The target is GINS complex subunit 2 from Strongyloides.

Target sequence: MGIEECQFIAEQSLISFVPNFSAEEEEFCSAGLVKFEAGLPVEIPIWMASILKARSKGYIVAPNWLNAPSIEQFIQAEKKQFTFTKLPDNFFCISLILINKFKNDIENIDTIKILIQDLWDKRLSKMRSSLIKFFVQENISHVRINNITLFESCYVGPIIFTGSKNLDAIKKMLDNLTTTQPVVF

Starting binder: MILEEILEKFGESQEFYISMPEQAIYQFANSDDPDLAEILEEELKYRKEVFKRLVRKLEAEIAEEEEE

Predicted complex (target, then binder):
């Protein structure tokens, strides 16, 4: 399971999209779940919103958790405990997609990028500590970490699945991963 | 566990993966942007193929874990 599969899965998630056009009413079989009316939000997959955005057909409404106050709360909760706190589904992958493709639709985008980076860095530090802990207990091949996101699992997955039993090797792999493939929001 | 959750989400999203996008794309058939419907249809076709491959890959990974 790689990062590309994480992105594919995240793009299936629904997002609120506000079209700047209206579909014609003569559509016989299209009276179903989705109808595009100018100015009225509809729930569509992120991949569809991305294509419509690229062709200037509207804008998204950011998820209710993609704002500075919410992300600050996630950071503070993450600081209060040694274990991982729960995040919205596909949090990092959706954030990355929206920052890259819908930046003009996100209020306070520069602040949000900094805050998400802080949250990622904090959780990455926890993942490093947790992996070292599981190696010492010889449980590295059966690692189950509550509340890590799919994106995080995909990021550290190669280290977990190598089955290394050498602590120095695991530390070196983690250092190499974070140095050569840093995640930047 | 994470693999099982992924398979459940793909199963639960099949209606939105196929039926809802097809209905949405139909609304662009006679739009003032004639290439848009084709672009969306090609992307949906691509995503259907990736979805099938990903499900098979995840099912194989789950089967390997259960053999342990």
């Amino acid at each position: 399971m790689g990062i590309e599969e994480c992105q594919f899965i995240a793009e299936q998630s629904l997002i609120s999209f506000v079209p700047n056009f209206s579909a014609e009413e003569e559509e016989f079989c299209s009276a179903g779940l989705v109808k595009f009316e100018a100015g009225l939000p509809v729930e569509i997959p992120i991949w569809m919103a991305s294509i419509l955005k690229a062709r200037s057909k509207g804008y998204i409404v950011a998820p209710n958790w993609l704002n500075a106050p919410s992300i600050e709360q996630f950071i503070q909760a993450e600081k209060k405990q040694f274990t991982f706190t729960k995040l919205p589904d596909n949090f990092f992958c959706i954030s990355l997609i929206l920052i890259n493709k819908f930046k003009n639709d996100i209020e306070n985008i520069d602040t949000i990028k900094i805050l998400i980076q802080d949250l990622w860095d904090k959780r990455l530090s926890k993942m490093r500590s947790s992996l070292i802990k599981f190696f010492v207990q010889e449980n590295i091949s059966h690692v189950r970490i509550n509340n890590i996101t799919l994106f995080e699992s995909c990021y550290v997955g190669p280290i977990i699945f190598t089955g290394s039993k050498n602590l120095d090797a695991i530390k070196k792999m983690l250092d190499n991963l974070t140095t050569t493939q840093p995640v930047v929001f | 566990m994470i693999l099982e959750e992924i398979l459940e989400k793909f199963g639960e999203s099949q209606e939105f993966y196929i039926s809802m996008p097809e209905q949405a794309i139909y609304q662009f058939a006679n739009s003032d942007d004639p290439d848009l419907a084709e672009i969306l249809e090609e992307e949906l076709k691509y995503r259907k193929e990736v979805f099938k491959r990903l499900v098979r890959k995840l099912e194989a990974e789950i089967a390997e874990e259960e053999e342990e």

Every structure and every change in binding described here is computed by a model rather than measured.

## Variant 1: S13A

Under the S13A variant, interaction with the target is predicted to be essentially unaffected. Binder S13 sits in the loop between helices 1 and 2, and neither serine nor alanine makes lasting contact with the target, so the hydroxyl appears dispensable. The starting design remains the running best.

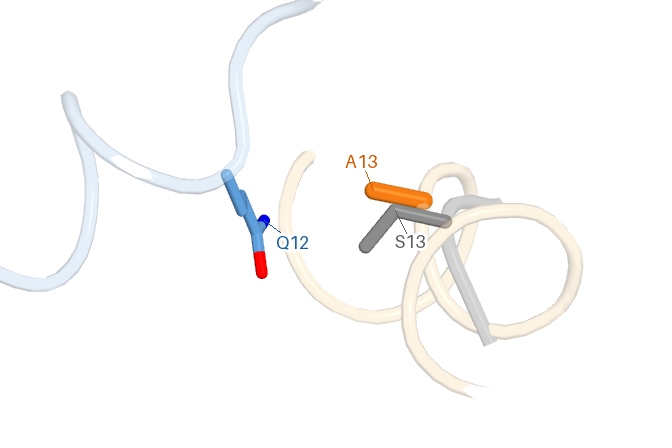
Binder substitution S13A, with the old side chain in gray, the new one in orange and target Q12 in blue. Each close-up shows one of several predicted models, with close polar atoms joined by dashes; a bond that most other predictions lack is treated as absent in the text.

## Variant 2: R47Q and L54A

After R47Q and L54A, the predicted affinity is far lower. Both positions lie on binder helix 3. R47 forms a salt bridge with target E11, hydrogen-bonds to target Q12 and the backbone of F8, and rests against target F8, E11 and W47. Binder L54 covers target M1, E5, F8 and I9.

The variant cannot be placed reliably on the target, so its contacts are unknown. Glutamine removes a charge and alanine removes nonpolar surface, and either loss could matter. Neither substitution is kept.

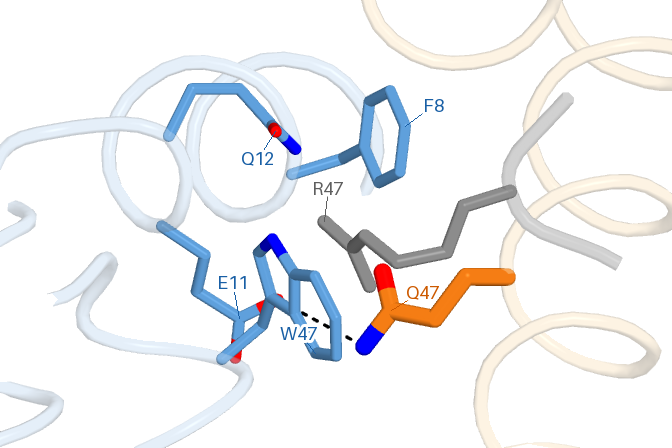
Binder R47Q with target F8, E11, Q12 and W47.

## Variant 3: E12A and P21A

It would seem that E12A and P21A leave the modelled affinity higher. Binder position 12, in a loop, has no persistent target contact before or after. On helix 2, P21 lies against target W47 and M48, which alanine only grazes. Nearby, binder Q23 gains contact with target K35 and F36 and a hydrogen bond to the F36 backbone.

Proline lacks the amide hydrogen that helices use for their internal bonds, so replacing it may let helix 2 settle better, although the two substitutions are not tested separately. Both enter the running best.

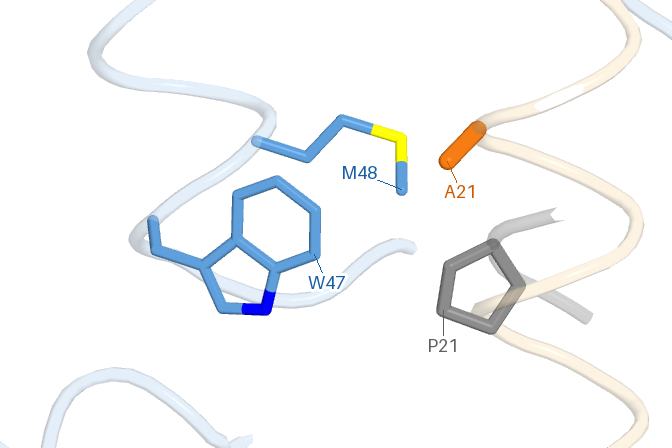
Binder P21A with target W47 and M48.

## Variant 4: F16N

The predicted effect of F16N on binding is roughly neutral. F16, on binder helix 2, only brushes target L14, V34 and E43, and asparagine finds no regular partner. Other contacts trade off: binder M20 picks up target P45, for example, while binder Y17 loses it. The ring seems to contribute little in this pose, and the running best keeps F16.

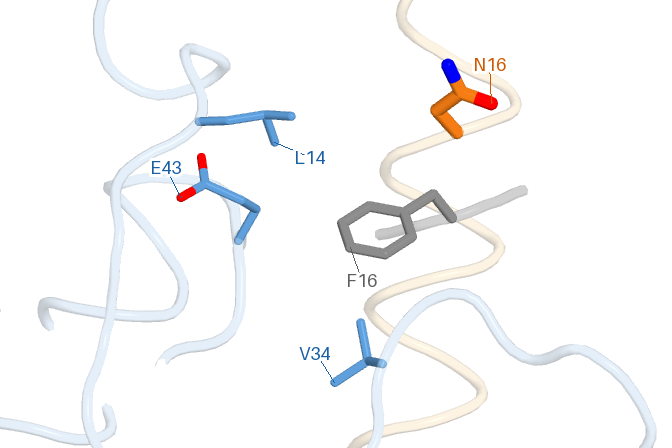
Binder F16N with target L14, V34 and E43.

## Variant 5: F28Y and E43L

Together, F28Y and E43L are expected to make the design bind far worse. F28, on binder helix 2, touches target F21 and K57, whereas tyrosine retains only F21. On helix 3, leucine meets target W47 and I51 just as binder E43 does. Elsewhere, binder M20 loses target F36 and M48.

The added hydroxyl may fit poorly beside target F21, but the contacts do not establish which substitution is responsible. Both are dropped.

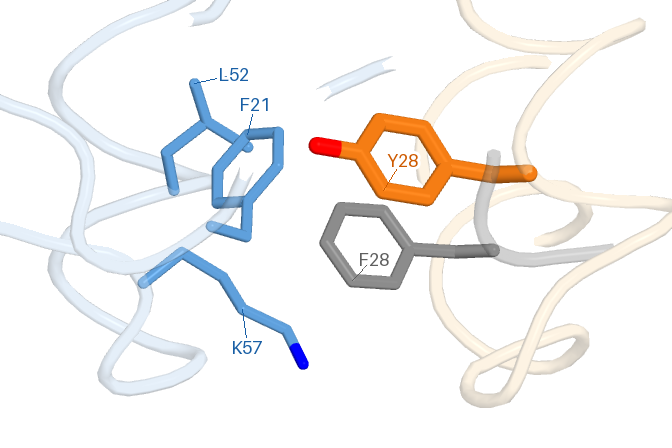
Binder F28Y with target F21, L52 and K57.

## Variant 6: F16W and R47Y

With F16W and R47Y, interaction with the target is predicted to be strongly disfavored. Tryptophan at binder position 16 settles against target L14 and L33, a fuller contact than phenylalanine makes. Tyrosine at 47, however, touches only target Q12, giving up arginine's hydrogen bonds, its salt bridge to target E11 and its contact with target F8 and W47.

Those losses offer a plausible explanation, though the tryptophan may also carry a cost. The running best is unchanged.

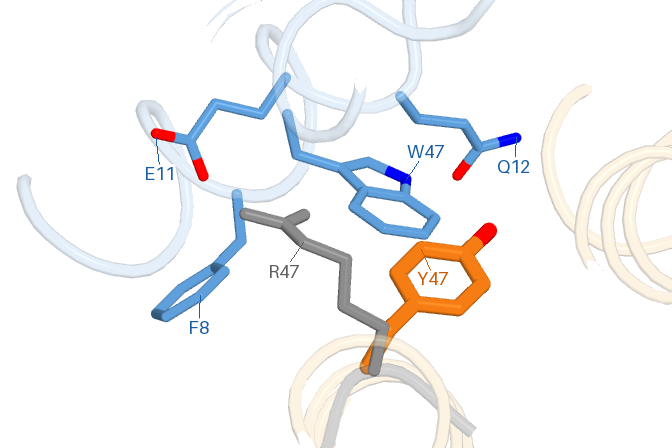
Binder R47Y with target F8, E11, Q12 and W47.

## Variant 7: Y46W and R47Y

After Y46W and R47Y, the computed affinity is lower. Y46, on binder helix 3, leans on target F8, while tryptophan there holds no consistent contact. Tyrosine at 47 reaches target F8 and Q12 but reproduces none of arginine's polar bonds. Extra aromatic bulk apparently does not make up for what is lost, and neither substitution goes forward.

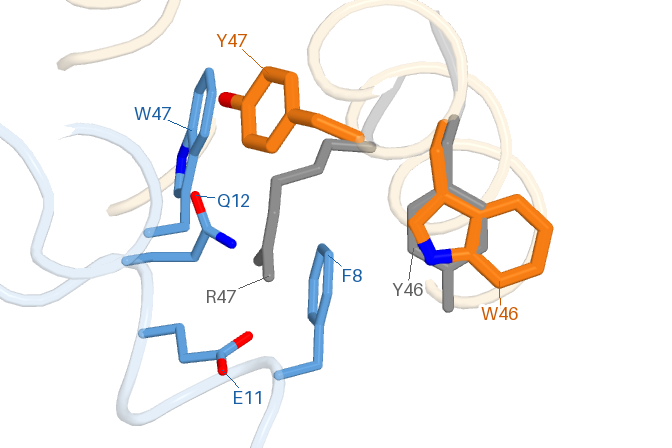
Binder Y46W and R47Y with target F8, E11, Q12 and W47.

## Variant 8: S19A

S19A appears to leave the predicted affinity about where it was. Serine and alanine at this helix 2 position both just skim target L33, suggesting a site at the edge of the interface. A salt bridge appears between binder K9 and target D89 without evident benefit. The running best retains S19.

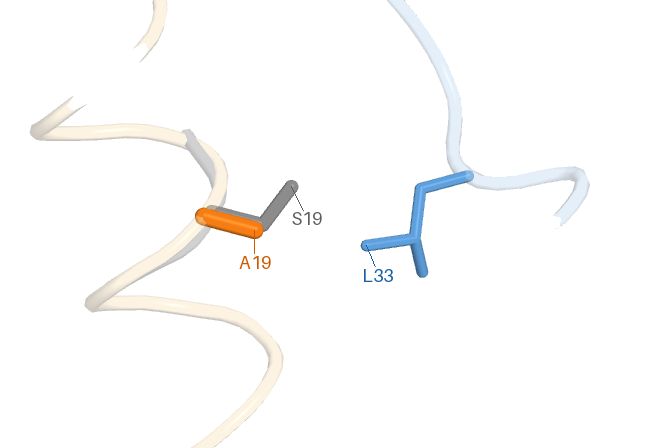
Binder S19A with target L33.

## Variant 9: M20K and L44V

The computed effect of M20K and L44V on binding is unfavorable. M20, on binder helix 2, fits among the hydrophobic target residues V34, F36, I44 and M48, and lysine keeps only V34. On helix 3, L44 rests on target W47, which the shorter valine scarcely reaches. Binder Q23 also loses its hold on target K35 and F36.

A charge on a nonpolar patch and looser packing beside the tryptophan could each contribute. Both substitutions are set aside.

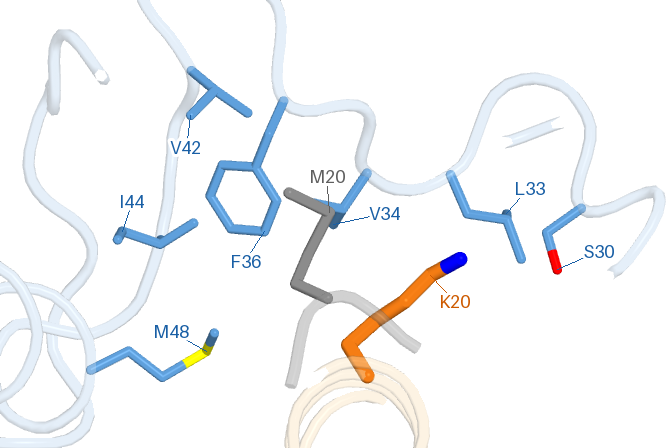
Binder M20K with nearby target residues, including V34, F36, I44 and M48.

## Variant 10: M20R and R47A

M20R and R47A are predicted to make the design bind far worse. No trustworthy arrangement of the complex emerges, so only the old contacts can guide us. Arginine brings charge to a binder position that faces hydrophobic target residues, and alanine cannot form a salt bridge with target E11. Either could be damaging, and the running best stands.

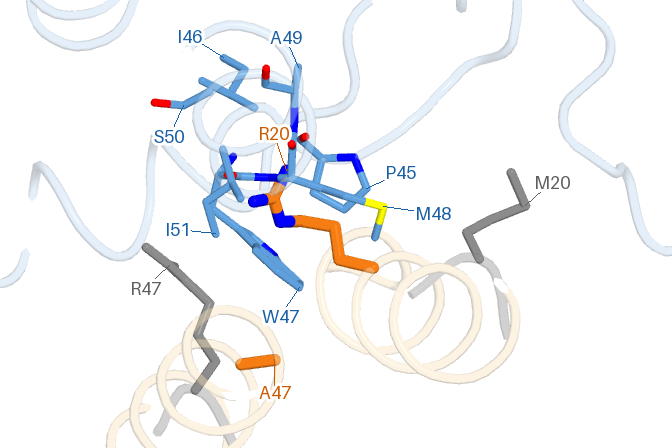
Binder M20R and R47A, overlaid on the earlier design's pose, with target residues P45 through I51.

## Variant 11: F10L and L58N

Under the F10L and L58N variant, interaction with the target is predicted to be favored. F10, on binder helix 1, contacts target F8, I9 and Q12, while leucine retains only Q12. Position 58, on helix 3, has no stable target partner in either the running best or this variant. Binder R47 loses its hydrogen bond to target Q12.

These contacts do not explain the gain, and neither substitution can be credited alone. Both join the running best.

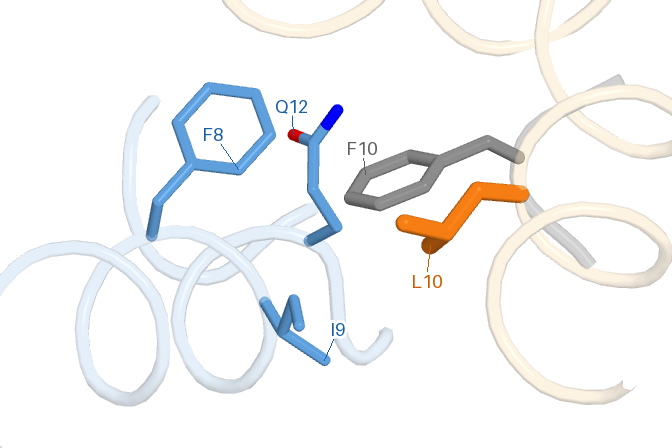
Binder F10L with target F8, I9 and Q12.

## Variant 12: D33E

After D33E, the predicted affinity is higher. D33, in the loop between binder helices 2 and 3, forms salt bridges with target R55 and K57 and lies against the latter. Glutamate keeps only the bridge to target K57. The binder also shifts: its I2, E5 and I6 gain contact with target S153, L150 and E5, respectively, while some other helix 1 contacts disappear.

Glutamate carries the same charge one methylene farther out, which may preserve the ion pair while allowing a better overall fit. D33E is added to the running best.

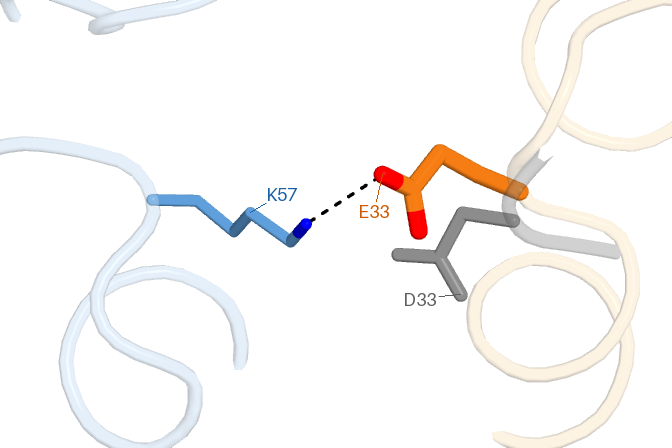
Binder D33E with target K57, the old binder superimposed on the new pose.

## Variant 13: L36Y

It would seem that L36Y leaves the modelled affinity far lower. L36, early in binder helix 3, sits against target L52. Tyrosine instead lies against target R55 and K57, and the newly gained contacts of binder I2, E5 and I6 vanish. The larger, more polar ring probably cannot occupy leucine's space, disturbing the fit even at a distance. The running best keeps L36.

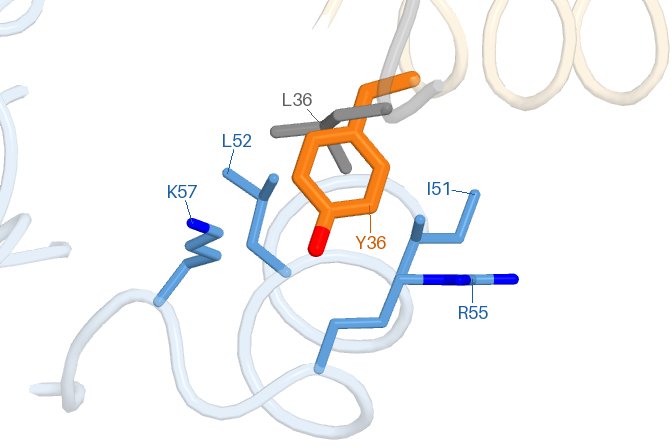
Binder L36Y with target I51, L52, R55 and K57.

## Variant 14: Q27I and L44F

The predicted effect of Q27I and L44F on binding is unfavorable. Q27, on binder helix 2, hydrogen-bonds to the backbone of target V34. Isoleucine touches target F36, but its side chain cannot form that bond. At binder position 44, phenylalanine contacts target W47 as leucine does, and binder R47 regains its bond to target Q12.

Losing the backbone bond is a reasonable explanation, though a cost from the bulkier F44 cannot be excluded. Neither substitution is retained.

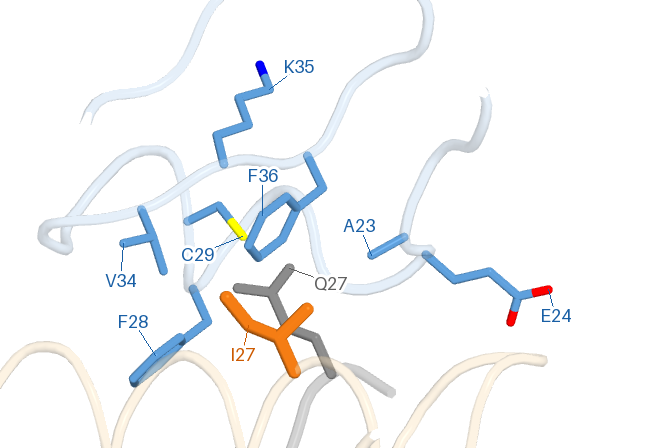
Binder Q27I with nearby target residues, including A23, V34, K35 and F36.

## Variant 15: R47Y

On its own, R47Y is expected to make the design bind far worse. Tyrosine preserves contact with target F8 and W47, but the salt bridge to target E11 becomes a hydrogen bond, and the bond to the F8 backbone is lost.

Because the packing partners stay the same, this variant points to arginine's charge and hydrogen bonding as the important features. That reading agrees with the earlier paired substitutions that put glutamine, alanine or tyrosine here. R47 stays.

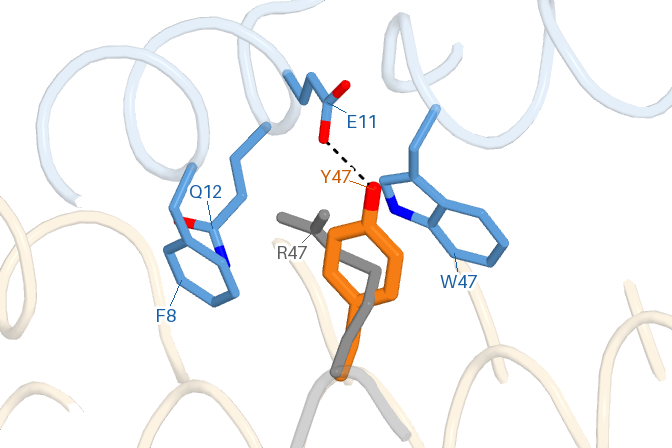
The single binder substitution R47Y with target F8, E11, Q12 and W47.

## The final design and what the target favors

The best design overall is variant 12, which carries F10L, E12A, P21A, D33E and L58N. It has a confidently modelled interface and is predicted to bind far better than the starting design.

Final binder: MILEEILEKLGASQEFYISMAEQAIYQFANSDEPDLAEILEEELKYRKEVFKRLVRKNEAEIAEEEEE

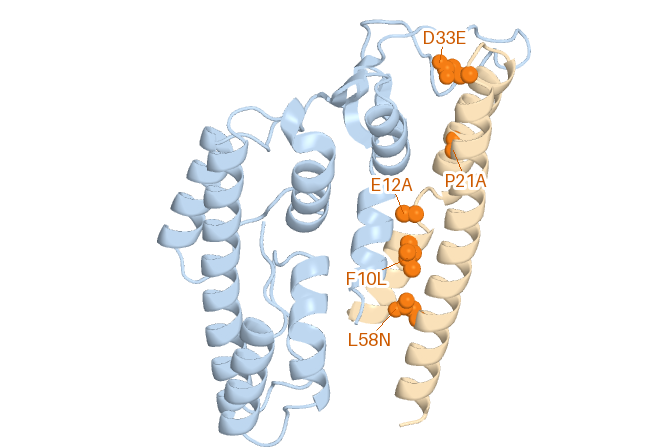
The whole final complex, with the target in pale blue, the binder in pale orange and the side chains that differ from the start as orange spheres.

The predictions most clearly favor arginine at binder position 47, pairing with target E11 and the F8 backbone, and leucine at 36, against target L52. At binder position 33 they prefer glutamate to aspartate opposite target K57. Single substitutions support each of these choices.

Paired substitutions suggest, less firmly, keeping hydrophobic M20 by target V34, a hydrogen-bonding Q27 at that residue's backbone, and F28 by target F21. On binder helix 3, they support E43 and L44 by target W47, and L54 by target F8. E12A with P21A, and F10L with L58N, are favored as pairs. In the final pose, binder L10 meets target F8 and I9, A21 meets target W47, and N58 hydrogen-bonds to target E5. Binder positions 13, 16 and 19 tolerate the smaller side chains tried.

The predictions argue against removing the arginine at 47 or putting tyrosine at 36 and, more tentatively, against a positive charge at 20 or a nonpolar side chain at 27. They favor a binder that covers the target's hydrophobic patches with closely fitting side chains while preserving the key salt bridges and backbone hydrogen bonds beside them.